# Side-chain swaps in a minibinder for an IS200/IS605 family transposase

The target was an IS200/IS605 family transposase from the Patescibacteria group.

Target sequence: MPNKVIWWHGAHSTHRLLYHIVFVPKYRRAVLRGKLTRRIYQLWYECCKVNKWYIHELQILPDHVHMLIQLPPTITPAKAIQYLKSGSSRVIRREYPELEEWLWGDSLWQDGYFAETVGRTNEEAMRQYIRKQWEAEPSSSSGL

Starting binder: QSRAYRNALKYIRRKVREYHRTGDVVYIIKIVRRLSRLLRRGKISEDEFKELIQEAFRLGNAQ

Here is the predicted structure of the unmutated complex.
């Protein structure tokens, strides 16, 4: 039975922390295709398996990476991305030494990333409910 | 800064506004694709691409 659940349980918590992540290769082209791309998929799924992270969606395209990832509250998206970037760069450089003429000891990846949390649809409704209670009646006469 | 660079900044700012207005990540992806095409066509340098991508992500991640 698969144990992939949207809601995870820690010793003292239940959590659902999903993130949309976007970052880009440092290299112009050719790096993120074919066997190289398939190897990066393998590396990131294995990294996530070892760390008990879960990739819900992963697209490795020539010009960017788009990832929907679920993380425990004990790690930040910044740190998880750092592991994914540094781990993939280290392994790819070792396995594909011909890339060194392109990389020159540098990372495969540009610094920086875009990240947004993926909330449940109810988050916006909850904010509007709270906002409406604060604004339910105009302060028509209380201070007069 | 090149003309292509300045025009790309205008594009980034417009798309980030749409992202913040709609919450749709497609606008961030549109920026990335536009900048990648500019780099591939030689309209911006690699240094300009790095600066523009970092600015786009900074603006997209901001409140």
């Amino acid at each position: 039975m698969p144990n992939k659940v949207i809601w995870w349980h820690g010793a003292h918590s239940t959590h659902r922390l999903l993130y949309h992540i976007v970052f880009v290769p440092k290299y112009r082209r050719a790096v993120l295709r074919g066997k190289l791309t398939r190897r990066i998929y393998q590396l990131w799924y294995e990294c996530c398996k070892v760390n008990k992270w879960y990739i819900h969606e992963l697209q490795i395209l020539p010009d960017h990476v788009h990832m929907l990832i679920q993380l425990p509250p004990t790690i930040t998206p910044a740190k998880a991305i750092q592991y994914l970037k540094s781990g993939s760069s280290r392994v790819i450089r070792r396995e594909y030494p011909e890339l060194e003429e392109w990389l020159w000891g540098d990372s495969l990846w540009q610094d920086g990333y875009f990240a947004e949390t993926v909330g449940r649809t109810n988050e916006e409704a909850m904010r509007q409910y709270i906002r409406k209670q604060w604004e339910a009646e105009p302060s028509s006469s209380s201070g007069l | 800064q090149s003309r292509a660079y300045r025009n790309a900044l205008k594009y980034i700012r417009r798309k980030v506004r749409e992202y913040h207005r709609t919450g749709d990540v497609v606008y961030i992806i549109k920026i990335v694709r536009r900048l990648s095409r500019l780099l591939r066509r030689g309209k911006i340098s690699e240094d300009e691409f790095k600066e523009l991508i970092q600015e786009a992500f900074r603006l997209g991640n901001a409140q």

Every structure and binding outcome described here was computed, not measured.

## S36L and E46K

With S36L and E46K, predicted affinity fell far behind that of the starting binder, which remained the incumbent, or best design so far. S36, on helix 2, had rested against the target's D63, and E46, on helix 3, had formed a salt bridge with its R28. The variant could not be placed reliably. Leucine beside an acid and lysine beside an arginine were both plausible liabilities.

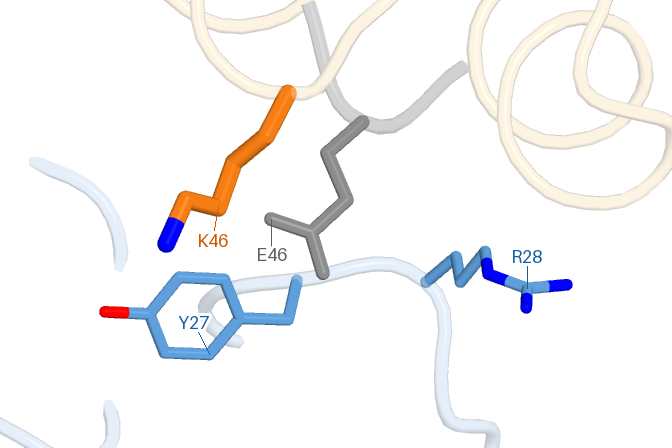
E46K near target Y27 and R28, with the old side chain gray, the new one orange and target residues blue. Dashes in these pictures mark polar contacts in a single prediction; the text counts only contacts that most of the models share.

## Y19M and I29T

Y19M with I29T weakened predicted binding, and both were dropped. On helix 1, methionine kept the tyrosine's contact with target F114 but lost its contact and hydrogen bond with E116. On helix 2, threonine traded isoleucine's packing against target V22 and H64 for hydrogen bonds to H66 and Y129. Neither swap could be blamed individually.

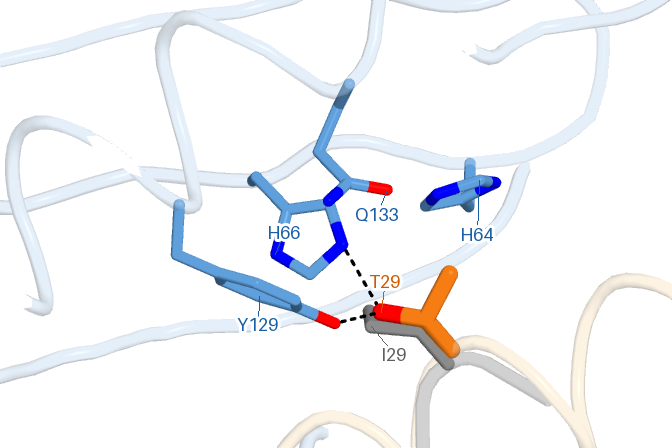
I29T with target H64, H66, Y129 and Q133, the old binder overlaid on the new pose.

## K50S

K50S yielded a tighter predicted binder and became the incumbent. The helix 3 lysine had only grazed target Q110, whereas serine hydrogen-bonded to it. Binder F49 also reached Q110, and binder R33 gained a salt bridge with target E137. A short hydroxyl side chain apparently suited this amide better than a long, flexible cation.

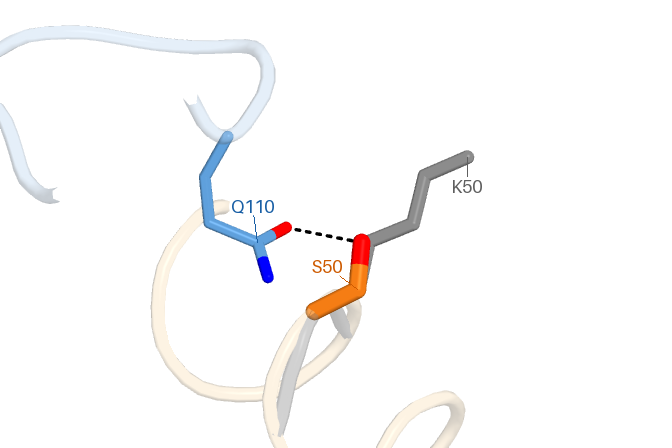
K50S beside target Q110, the old binder overlaid on the new pose.

## E46V

The predicted affinity of E46V came out far behind the incumbent's. Glutamate had leaned against target R28 and paired with its charge, while valine found no lasting partner. Binder F49 also left target Q110. Valine probably lacked both the reach and the charge for this spot.

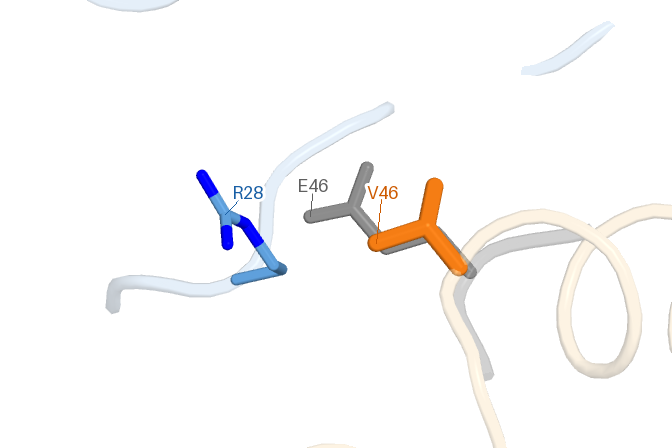
E46V beside target R28.

## V25I

With V25I, predicted binding held steady, and the incumbent stayed. Either side chain at this helix 2 position nestled against target H20, F114, M126 and Y129. The patch seemed to have room for an extra methyl group without rewarding it.

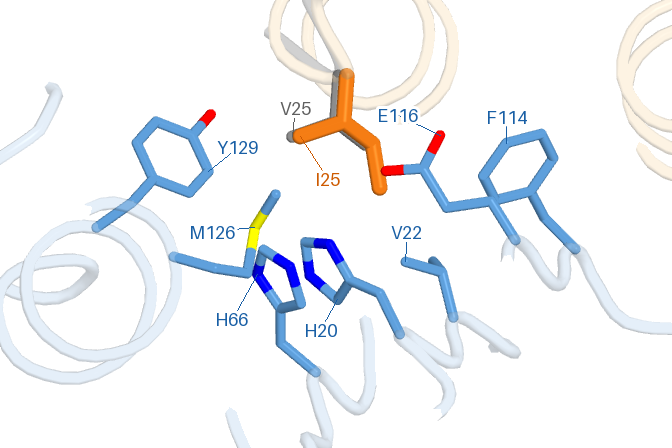
V25I among target H20, F114, M126 and Y129.

## I29T and L39A

I29T and L39A together yielded a tighter predicted binder, and both were carried forward. Threonine again hydrogen-bonded to target H66 and Y129, replacing isoleucine's packing against V22, H64 and H66. Further along helix 2, leucine had touched target Y27, while alanine touched R28. Binder V25 gained contact with target E116, and binder R33 lost a salt bridge to target D63 but bonded to the A136 backbone.

Threonine's hydroxyl plausibly suited its polar neighbours. However, I29T had now appeared in both a losing and a winning pair, so its own contribution remained uncertain.

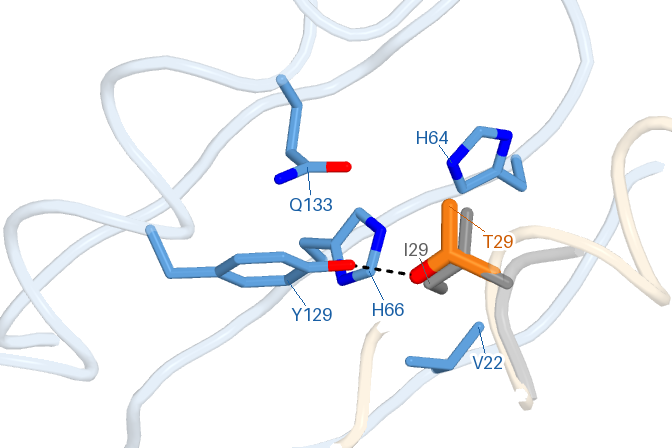
I29T among target V22, H64, H66, Y129 and Q133.

## E46K

The predicted affinity of E46K alone came out behind the incumbent's. In this background, glutamate and lysine both lay against target Y27, and binder V26 gained contact with target Y129, so the contacts did not explain the decline. One possibility was that lysine disfavored the nearby positive charge of target R28.

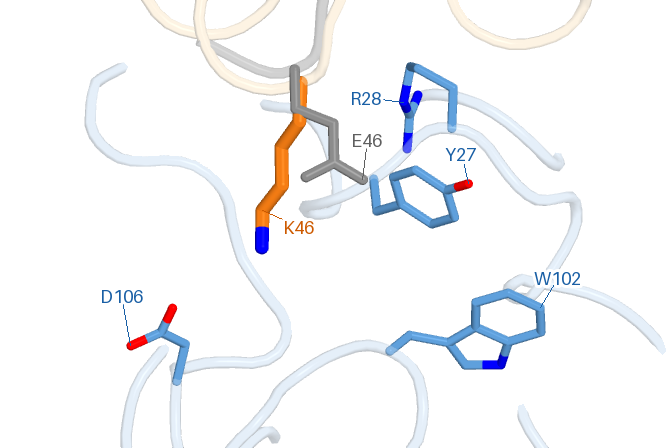
E46K with target Y27, R28, W102 and D106.

## F57Y and N61V

With F57Y and N61V, both on helix 3, predicted binding deteriorated sharply. F57 had sat against target V22, F23, G112, Y113 and F114. N61 had touched F114 and hydrogen-bonded to the backbone of Y113 and A115. No trustworthy pose emerged for the variant. Tyrosine's hydroxyl may have crowded a snug site, and valine could not supply those bonds, but the effects were not separated.

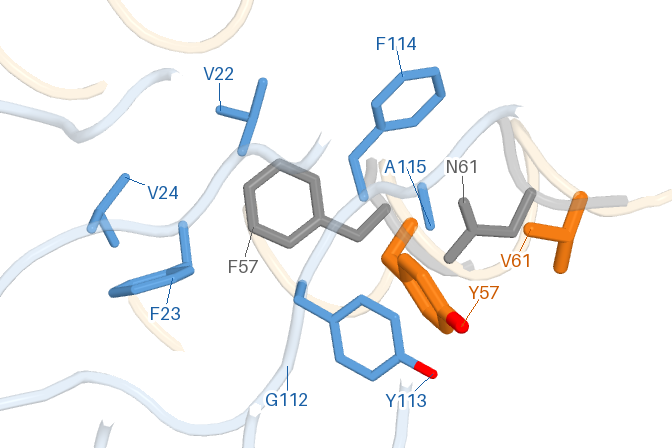
F57Y and N61V near target V22–V24 and G112–A115, the variant overlaid on the earlier pose.

## R33L and F49L

R33L with F49L yielded a much looser predicted binder. From helix 2, arginine had hydrogen-bonded to target Q133 and the backbone of Q133 and A136, while touching H64 and P138. Leucine lay against H64 and E137 without such bonds. On helix 3, the smaller leucine lost phenylalanine's contact with target V24 and merely brushed Q110. Either loss could have mattered, and new contacts elsewhere evidently did not compensate.

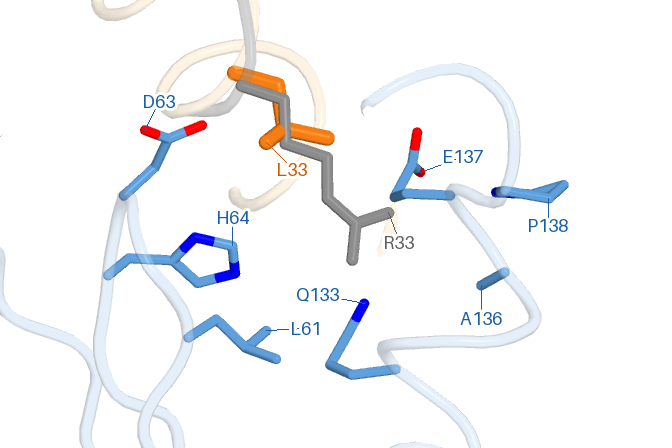
R33L near target H64, Q133, A136, E137 and P138.

## V32N

The predicted affinity of V32N fell far below the incumbent's. Valine, on helix 2, had pressed against target H64, whereas asparagine only skimmed V22, V24 and H64. Binder V25, R33 and Q54 also lost contacts. An amide in these largely nonpolar surroundings probably gave up water without finding replacement hydrogen bonds.

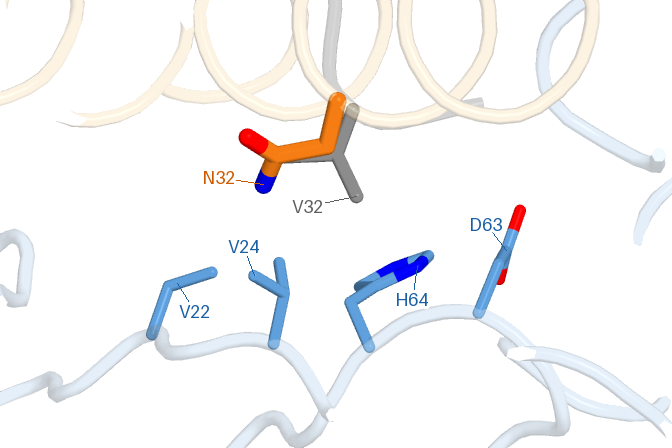
V32N among target V22, V24, D63 and H64.

## E46W and F57T

With E46W and F57T, predicted binding dropped steeply, and no dependable pose was found. Tryptophan put a bulky ring where glutamate had met target Y27. Threonine removed the ring that had spanned target V22, F23 and G112–F114. Either change might have unseated helix 3.

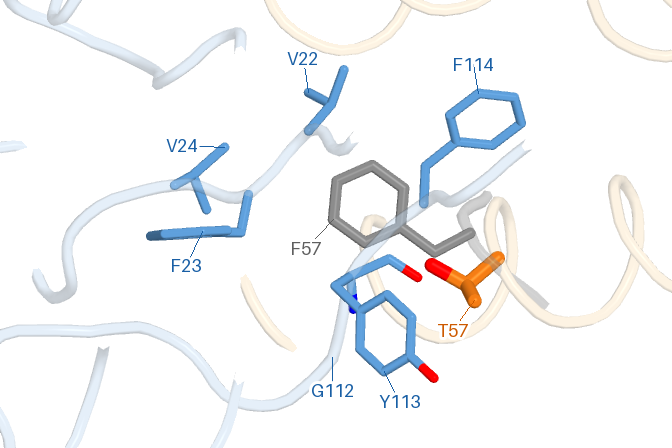
F57T near target V22–V24 and G112–F114, the variant overlaid on the earlier pose.

## F57N

F57N alone yielded a far looser predicted binder. Of phenylalanine's partners, asparagine kept only target F114, adding a hydrogen bond to the A115 backbone. The binder shifted, and its Y19 and V25 both lost F114. This suggested that the ring anchored the whole pose in a way that a small polar group could not.

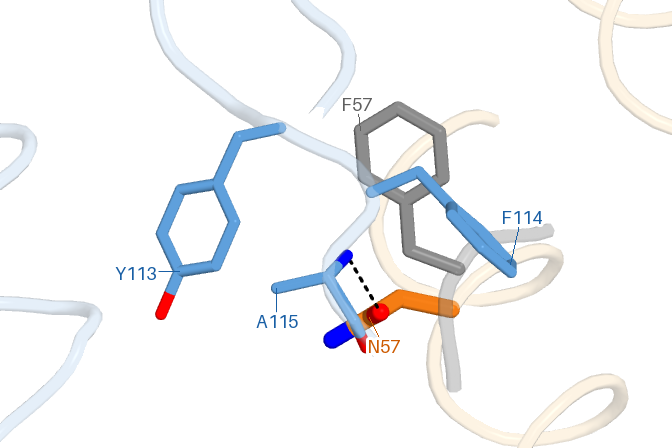
F57N with target Y113, F114 and A115, the old binder overlaid on the new pose.

## N61Y

The predicted affinity of N61Y came out far behind the incumbent's. Tyrosine hardly reached target F114 and A115, and asparagine's hydrogen bonds to the Y113 and A115 backbone disappeared. A compact amide can both donate and accept hydrogen bonds, which likely suited this exposed backbone better than a large ring.

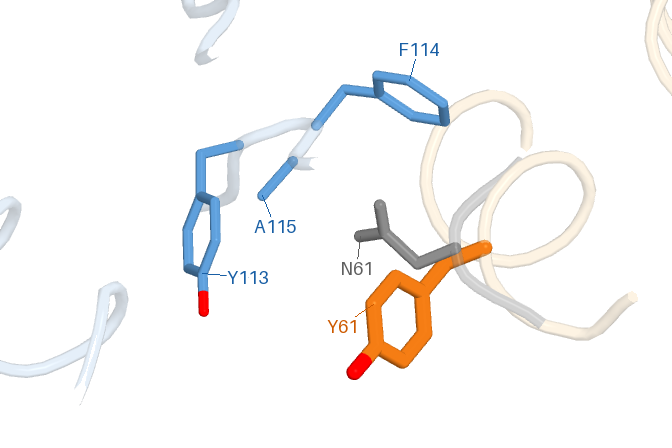
N61Y beside target Y113, F114 and A115.

## V26E

With V26E, predicted binding improved, and this design became the incumbent. Valine, on helix 2, had scarcely touched target Y129. Glutamate lay against it and formed a hydrogen bond, although binder R33 lost its bond to the target's A136 backbone. The longer side chain probably helped by bringing an acceptor within reach of the tyrosine hydroxyl.

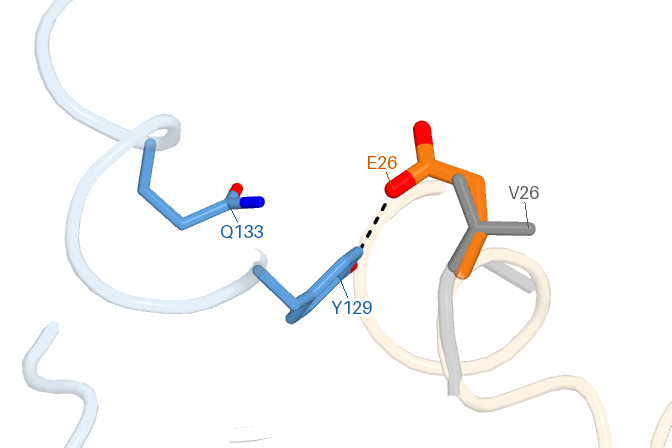
V26E near target Y129 and Q133.

## Y19S

Y19S yielded a much weaker predicted binder. Tyrosine had touched target F114 and hydrogen-bonded to E116, while serine held no steady contact. Binder V25 also lost target H20, F114 and E116, despite gains elsewhere. Serine retained a hydroxyl but presumably lacked the length to deliver it, and had no ring to lay against F114.

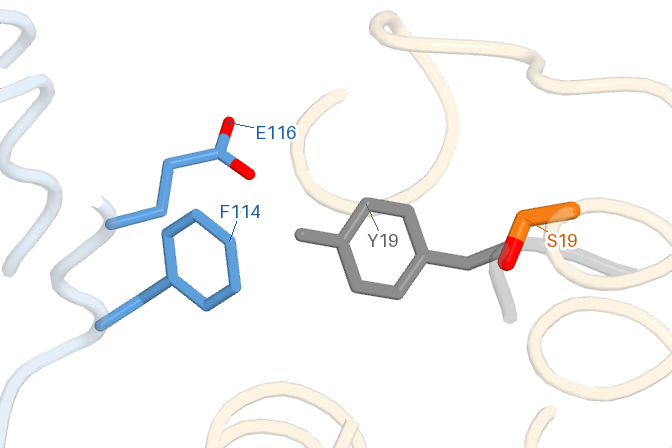
Y19S near target F114 and E116.

## I53Y and N61V

The predicted affinity of I53Y with N61V trailed the incumbent's by a wide margin. On helix 3, tyrosine kept isoleucine's contact with target V24, added Q110 and G112, and hydrogen-bonded to the G112 backbone. Valine lost asparagine's backbone bonds and only grazed target Y113. Binder E46 also moved its salt bridge from target R28 to R29. The lost backbone bonds were a likely cause, given N61Y, but tyrosine's share was unknown.

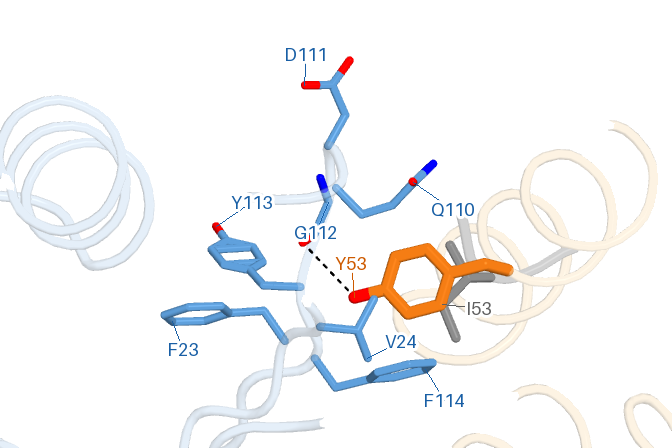
I53Y near target V24, Q110, D111 and G112.

## The best design and what the target wants

The best design carried V26E, I29T, L39A and K50S. It was predicted to bind far better than the start, with a confidently modelled interface.

Final binder: QSRAYRNALKYIRRKVREYHRTGDVEYITKIVRRLSRLARRGKISEDEFSELIQEAFRLGNAQ

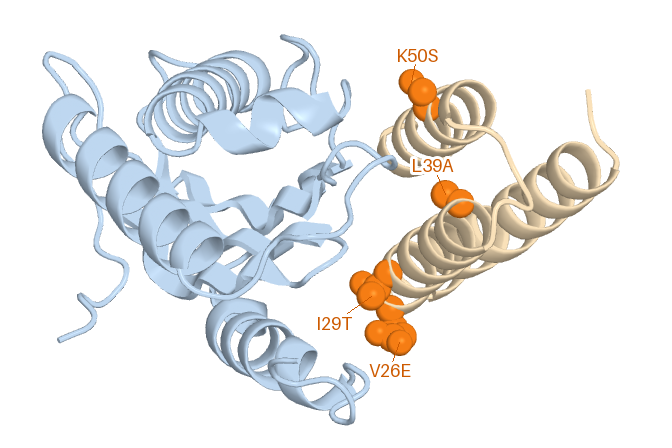
The final complex, with the target pale blue, the binder pale orange and side chains changed from the start as orange spheres.

The predictions favored a nonpolar centre over target V22–V24, H64 and F114. On the binder, this meant phenylalanine at 57, valine at 32, and valine or isoleucine at 25. Binder I28, F49 and I53 added packing, though none was tested alone.

Around that centre, they favored polar groups of the right reach: binder Y19 for target E116, N61 for the Y113 and A115 backbone, S50 for Q110, E26 for Y129, and E46 near R28. Binder T29 and R33 hydrogen-bonded to target Y129 and Q133, respectively, but their value, like that of A39, was never isolated.

The predictions argued against small polar residues at binder positions 32 and 57, shortening Y19, replacing the N61 amide, and putting a positive or nonpolar side chain at 46.